Designing a minibinder against a bacterial PD(D/E)XK endonuclease domain-containing protein

The target is a bacterial PD(D/E)XK endonuclease domain-containing protein, or possibly one domain of it.

Target sequence: MNAMIERTKQHIGKAGELLVQYKLVKYGIDSSSMTTDSGIDLVAYSPRNLKAYTIQVKTQEKPTPGGGKGKLAISWYLKEHCPADLIAVIDLSSDSVWLFTYIEFVELAQQYSANGVYHLYMYVDESVKTKKAVALKRQFSKYLLEERVKTFF

Starting binder sequence: QKPLSEMTPAERRRLIRRLIRPLAAEAEASGEQLFDPRQAANGFSDEDVEDAKEPWVDVDDLKAALRRYDQ

Every structure and outcome here is a computer prediction, and none is a laboratory measurement.

Round 1 combines D46N and V57E, and the probable result is a large impairment. In the starting design, our first baseline, binder Asp46 forms a salt bridge with target Lys9, and binder Val57 makes a backbone hydrogen bond with target Tyr112. The variant cannot be placed reliably on the target, so its contacts are unknown, and neither mutation can be blamed alone.

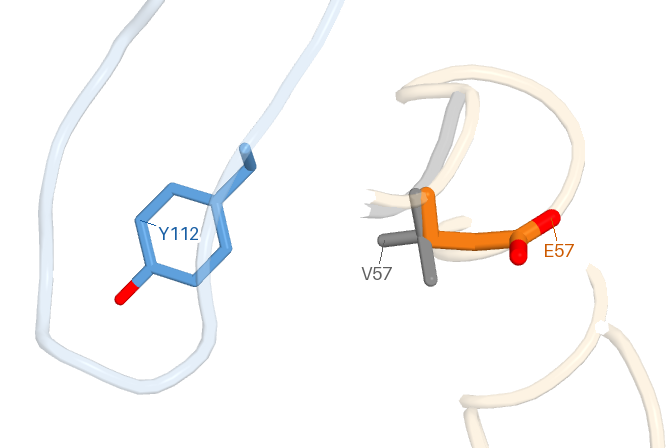
V57E near target Tyr112, with the old side chain gray, the new one orange and target residues blue. In every panel, a dashed line is a polar contact in that particular model; the text goes by what most predictions agree on, which may be fewer bonds.

In round 2, D58V pushes predicted binding downward. Binder Asp58 forms a salt bridge with target Lys132, whereas the uncharged valine only grazes target Gln110. The bridge from binder Asp48 to target Lys58 also disappears. The lost charge pairs probably explain the decline.

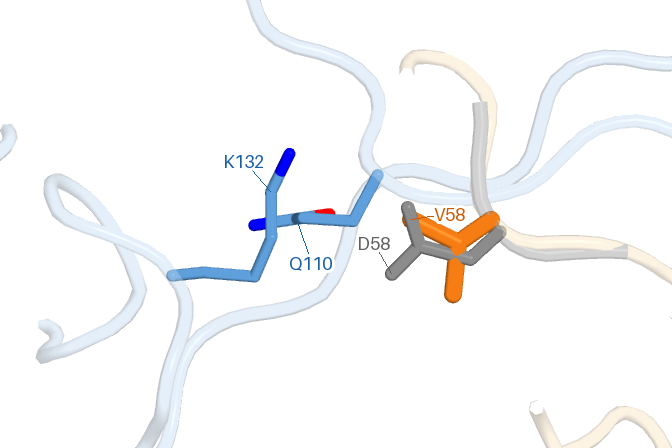
D58V with target Gln110 and Lys132.

Compared with the baseline, the G43N variant of round 3 ranks about equally for predicted binding. The binder's loop glycine brushes target Ile12, Thr59 and Gln60, and asparagine brushes Gln60 and Thr64. There seems to be room for a side chain here, but little for this one to grip.

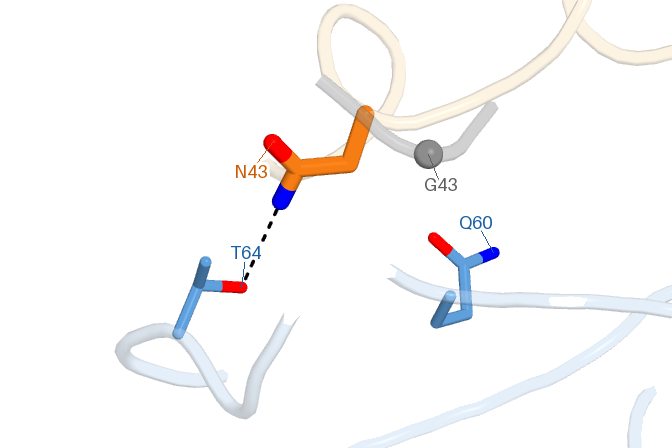
G43N with target Gln60 and Thr64, the old binder overlaid on the new pose.

Round 4 introduces I16P, a probable impairment. Binder Ile16 touches target Tyr112 only lightly, and proline makes no lasting contact. Proline lacks the amide hydrogen that a helix needs, so distortion of the binder's first helix is a plausible cause, despite new contacts elsewhere.

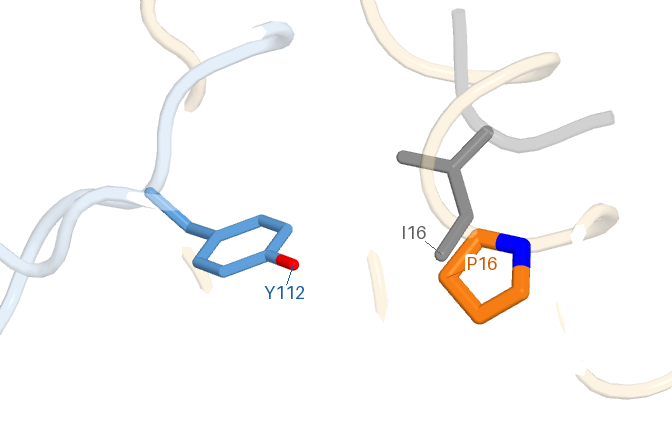
I16P beside target Tyr112.

In round 5, D48E leaves predicted binding essentially where it is. Both acids, in the binder's third helix, form a salt bridge with target Lys58 and lie against target Tyr77. With the charge preserved, the site evidently accommodates an extra methylene group.

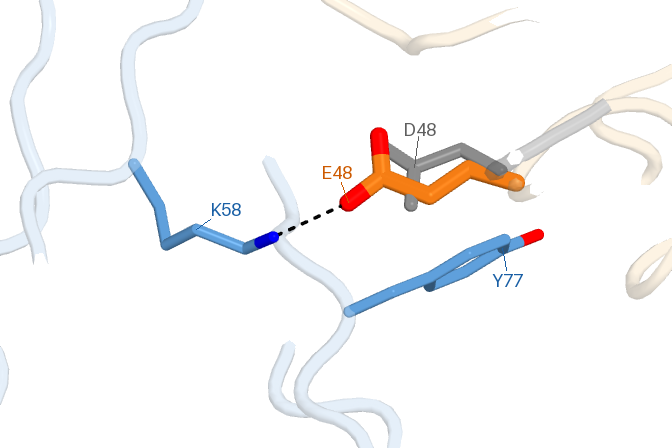
D48E with target Lys58 and Tyr77.

Against the baseline, round 6's F44N earns about the same predicted standing. The binder's loop phenylalanine rests on target Gln60 and Tyr77. Asparagine loses the Gln60 contact but keeps Tyr77, along with the hydrogen bond from the binder's backbone to target Lys9. An aromatic ring appears unnecessary here.

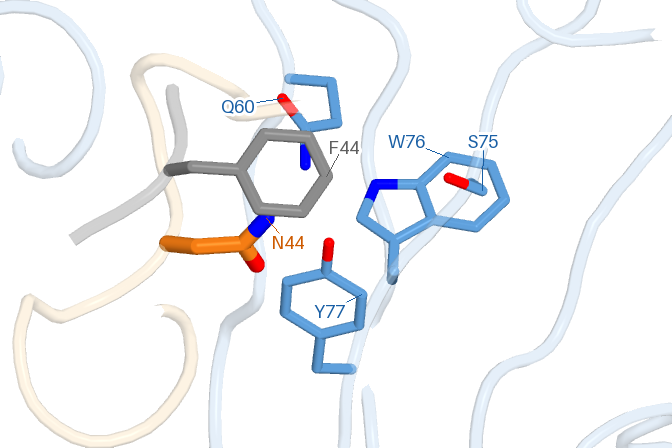
F44N with target Gln60, Ser75, Trp76 and Tyr77.

Round 7 tests F35L, which probably makes no difference. Binder Phe35 spreads across target Gly66, Gly67, Ala73, His119 and Tyr121, while leucine settles against target Tyr77 instead. The contacts do not explain why giving up so broad a patch costs so little.

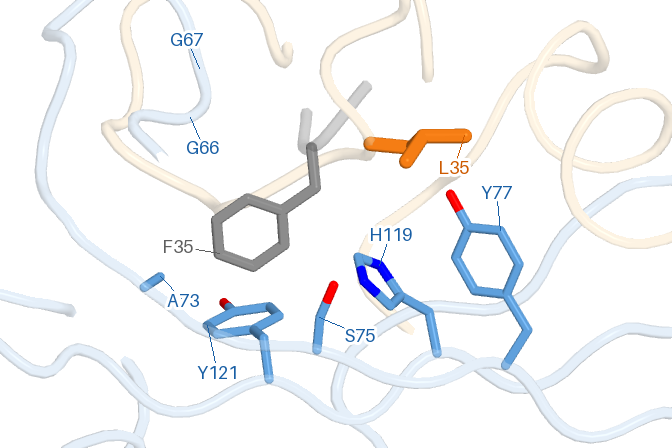
F35L with target Gly66, Gly67, Ala73, Ser75, Tyr77, His119 and Tyr121.

In round 8, L34E and F44K together push predicted binding upward. Binder Leu34 simply rests on target Gln111, but glutamate hydrogen-bonds to target Tyr121, Tyr123, Thr130 and the backbone of Lys131. Binder Lys44 keeps the phenylalanine's contacts and adds hydrogen bonds to the side chain and backbone of target Ser75. Both changes suit their surroundings, since a carboxylate accepts bonds from hydroxyl groups and lysine offers a donor on a long nonpolar stem. The credit cannot be divided, and both mutations enter the baseline.

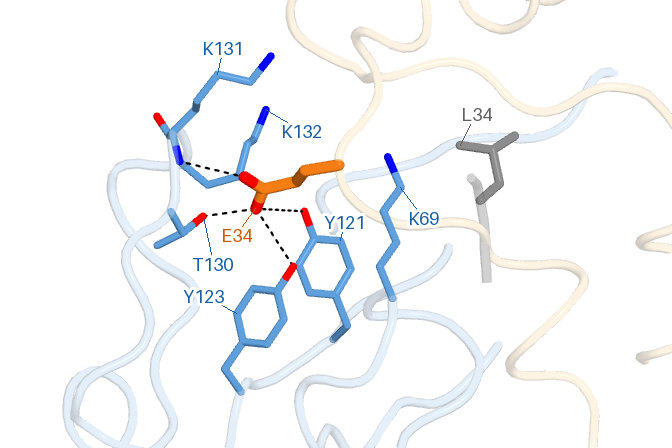
L34E with target Tyr121, Tyr123, Thr130 and Lys131, the old binder overlaid on the new pose.

Set against this new baseline, the N42K variant of round 9 ranks higher for predicted binding. Binder Asn42 only skims target Gln60, and lysine has no persistent partner. Nearby, however, binder Gln33 gains a hydrogen bond to target Gln111, Phe35 reaches target Ser75, and the backbone of Ala41 bonds to target Tyr77. The benefit may come indirectly, through a resettled loop. N42K is carried forward.

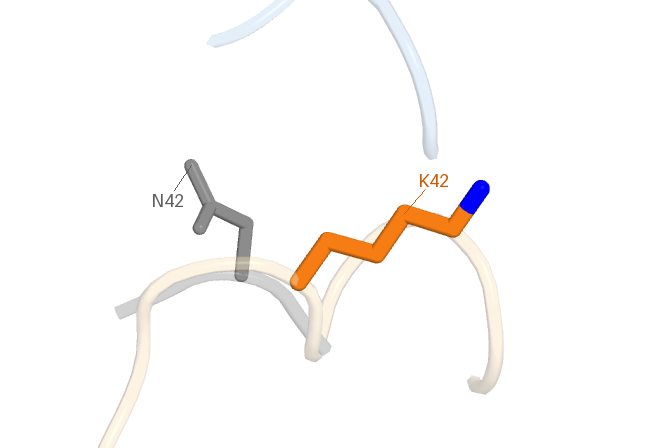
N42K, with no target residue close enough to draw.

Round 10 brings Q39L, a probable impairment. In the binder's second helix, glutamine and leucine both lie against target Gly66. Elsewhere, the hydrogen bonds from binder Gln33 to target Gln111 and from binder Glu34 to target Tyr121 vanish, suggesting that leucine disturbs the neighboring polar network.

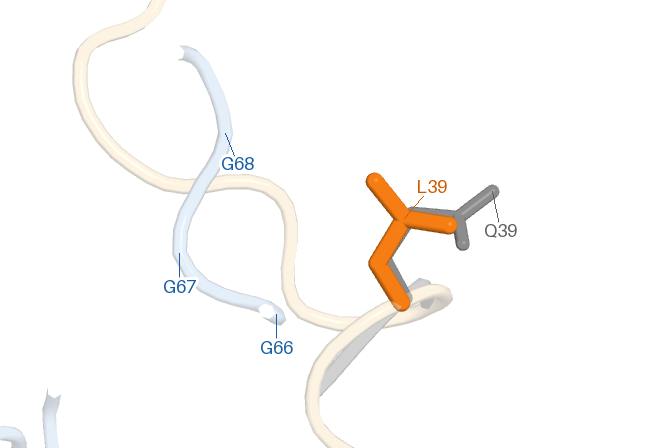
Q39L with target Gly66, Gly67 and Gly68.

In round 11, the pair I20K and E32R drives predicted binding down. Lysine preserves binder Ile20's packing on target Tyr112 and Ala114 and adds a hydrogen bond to the backbone of Ser113. Arginine loses the bond from binder Glu32's backbone to target Lys131, and binder Glu34 again lets go of target Tyr121. Repulsion between the arginine and Lys131 is conceivable, but neither mutation is tested alone.

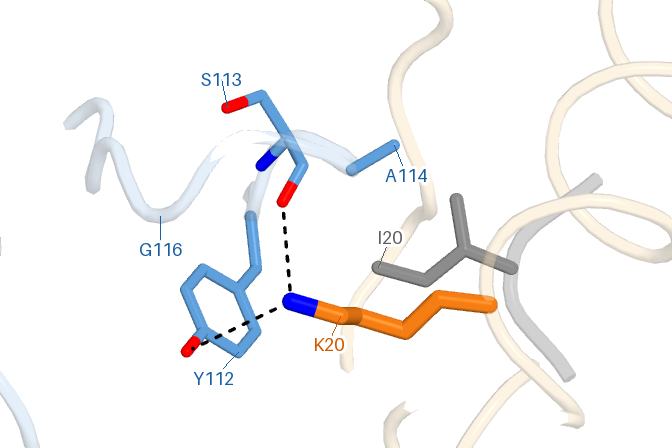
I20K with target Tyr112, Ser113, Ala114 and Gly116.

Relative to the baseline, round 12's A40P ranks lower for predicted binding. Ala40, in the binder's second helix, sits lightly against target Gly67, Ser75, Tyr77 and His119, and proline keeps none of these contacts. Binder Gln33 also loses its bonds to target Lys69 and Gln111. The rigid ring probably reshapes this short helix and shifts the loop before it.

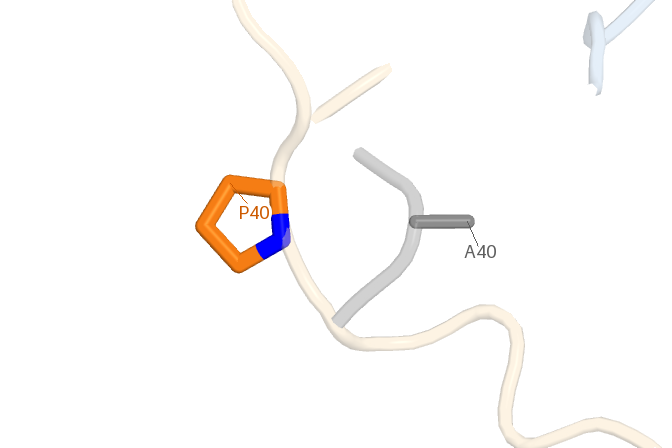
A40P, the old binder overlaid on the new pose, with no target residue close enough to draw.

Round 13 makes K44R, with probably no net effect. Like binder Lys44, arginine hydrogen-bonds to target Gln60 and Ser75 and lies against Tyr77, so either long donor seems to serve. Target Lys9 loses its links to this residue's backbone and to binder Asp46 without an evident penalty.

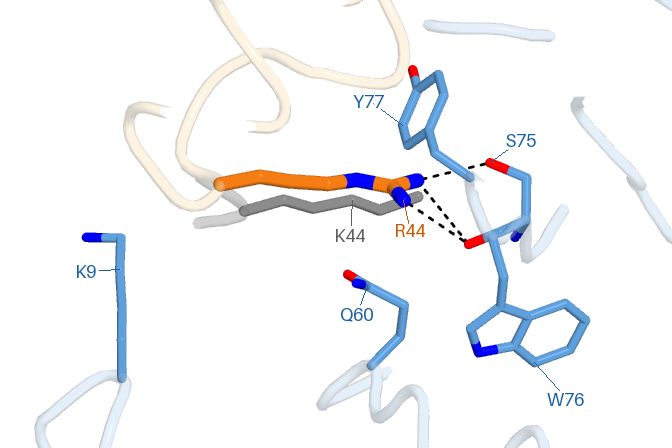
K44R with target Lys9, Gln60, Ser75, Trp76 and Tyr77.

In round 14, P22E moves predicted binding upward. Neither residue makes sustained contact with the target, and the small changes elsewhere, including binder Trp56 regaining a contact with target Tyr118, do not clearly explain the gain. Removing a proline may steady the binder's first helix, an inference consistent with I16P. P22E joins the baseline.

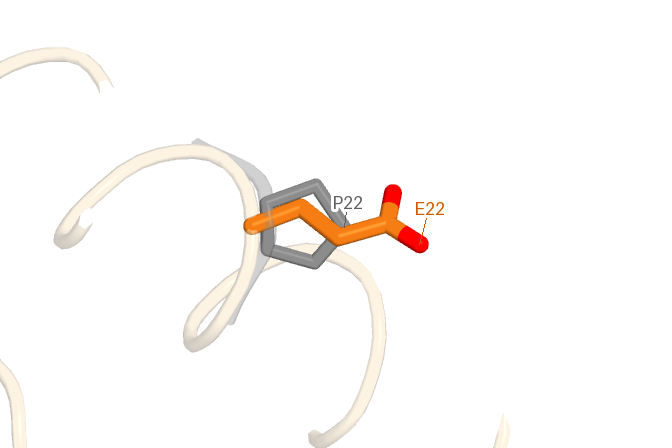
P22E, with no target residue near enough to show.

Judged against the updated baseline, the E32D variant of round 15 ranks about level in predicted binding. Binder Glu32 now only grazes target Lys131, whereas aspartate makes both a salt bridge and a backbone hydrogen bond with it. Charge pairs on flexible loops often give little net benefit, which may be the case here. Glu32 stays.

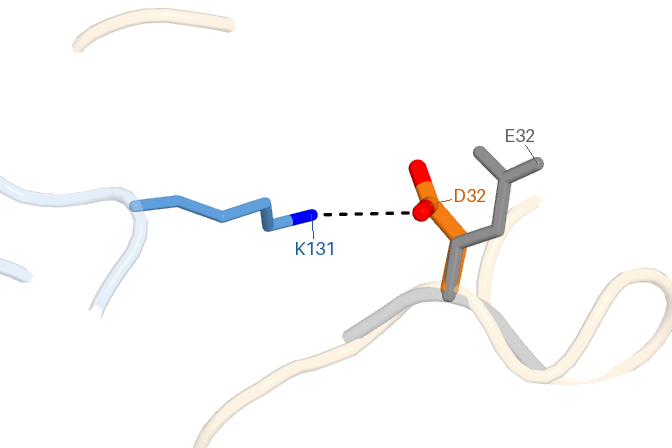
E32D beside target Lys131.

Round 16 tries E34Y, a probable impairment. Binder Glu34's hydrogen bonds to target Tyr121, Tyr123, Thr130 and Lys131 all disappear, and tyrosine merely brushes target Gly67 and Lys69. A bulky, neutral ring apparently cannot replace a carboxylate that accepts several bonds at once.

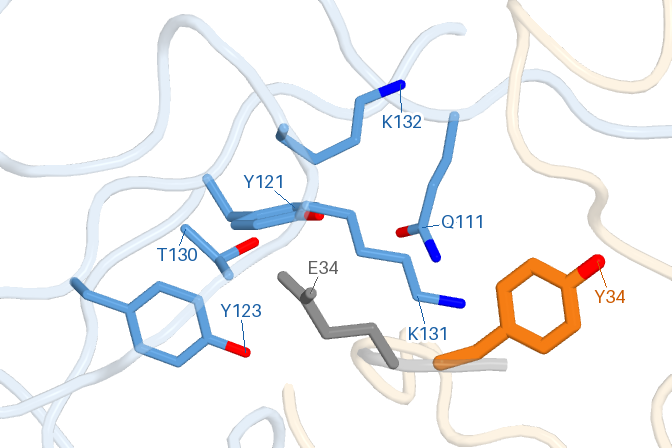
E34Y with target Tyr121, Tyr123, Thr130 and Lys131.

In round 17, D51N hardly shifts predicted binding. Asparagine trades binder Asp51's salt bridge with target Lys79 for a hydrogen bond to target Asn115, while still touching Val117. The exchange may be affordable because binder Glu47 also pairs with Lys79.

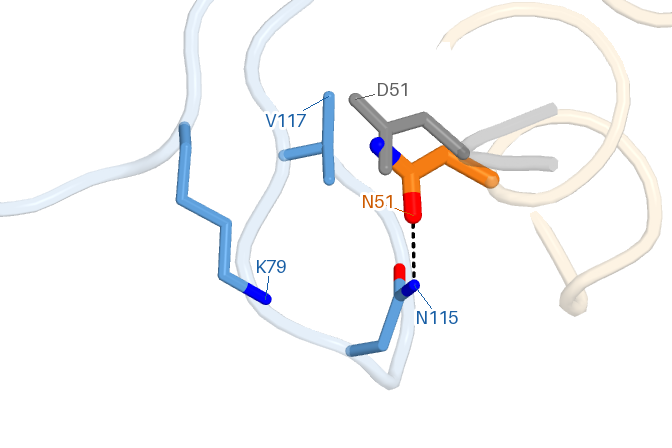
D51N with target Lys79, Asn115 and Val117.

Beside the baseline, round 18's W56Q ranks far lower for predicted binding. Trp56, on the binder's strand, nestles among target Tyr77, Gln111, Tyr112, Ser113, Val117, Tyr118 and His119. Glutamine retains only Tyr77, Tyr112 and Ser113, and binder Glu34 loses its bonds to target Tyr121 and Tyr123. The broad indole ring probably anchors the interface in a way that a slim polar side chain cannot.

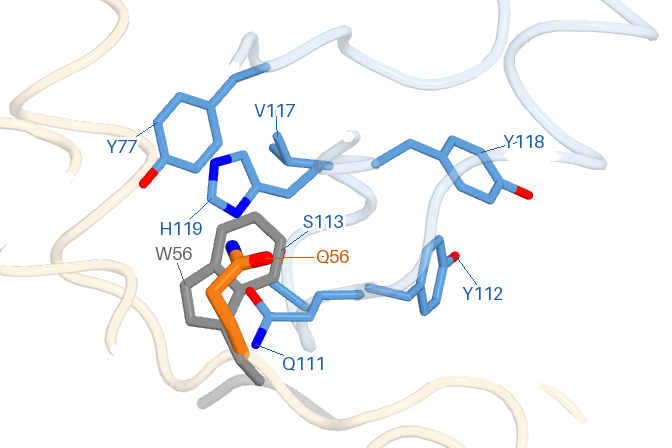
W56Q with target Tyr77, Gln111, Tyr112, Ser113, Val117, Tyr118 and His119.

Round 19 introduces I20H, which probably changes little. Histidine covers target Tyr112, Ser113 and Ala114, as binder Ile20 does, and adds hydrogen bonds to the backbone of Tyr112 and Ala114. These may only repay the cost of stripping water from a polar ring, and Ile20 is retained.

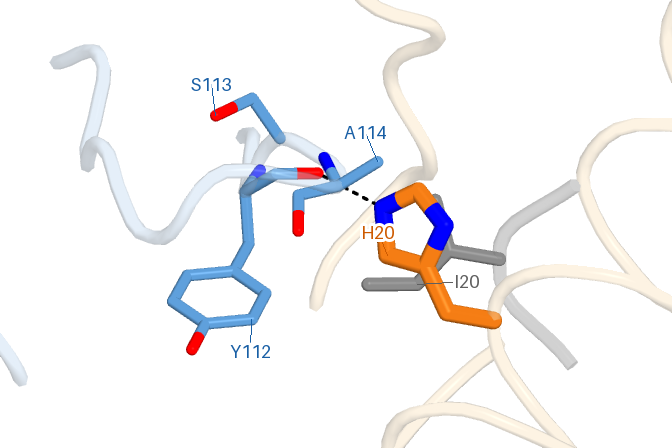
I20H with target Tyr112, Ser113 and Ala114.

The best design is therefore the baseline from round 14, carrying P22E, L34E, N42K and F44K. Its interface is modelled with confidence, and its predicted binding is far better than that of the starting design.

Final binder sequence: QKPLSEMTPAERRRLIRRLIRELAAEAEASGEQEFDPRQAAKGKSDEDVEDAKEPWVDVDDLKAALRRYDQ

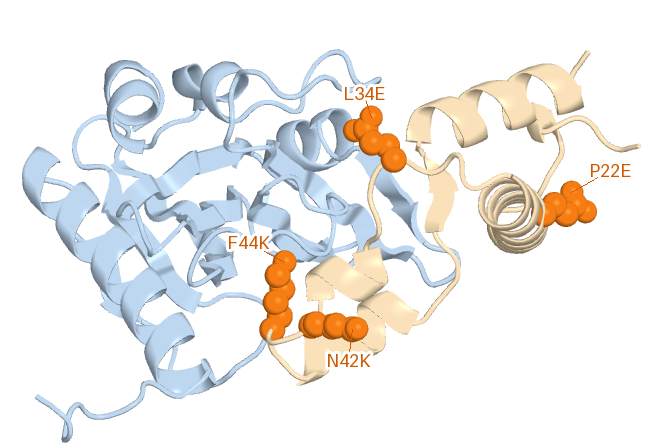
The final complex, with the target pale blue, the binder pale orange and the side chains that differ from the start as orange spheres.

For this target, the predictions favor a large aromatic anchor at binder position 56, set between target Tyr77 and the stretch from Gln111 to His119. Around it, the backbone of binder residues 55, 57 and 59 hydrogen-bonds to target Ala114, Tyr112 and Gln110. They also favor glutamate at binder position 34, facing the hydroxyl groups of target Tyr121, Tyr123 and Thr130. Lysine or arginine suits position 44 beside target Gln60 and Ser75, although a separate benefit there is unproven.

Binder acids meet the target's lysines, with Asp58 facing Lys132 and either aspartate or glutamate at position 48 facing Lys58. The bridges from binder Asp46 and Asp51 look more dispensable. Position 20 accepts isoleucine or histidine, and position 35 phenylalanine or leucine. Away from direct contact, the predictions prefer glutamate at binder position 22 and lysine at 42. They argue against proline at helical positions 16, 22 and 40, leucine at 39, tyrosine at 34, valine at 58 and the pairing of I20K with E32R. Most strongly, they disfavor glutamine in place of Trp56 and the combination of D46N with V57E.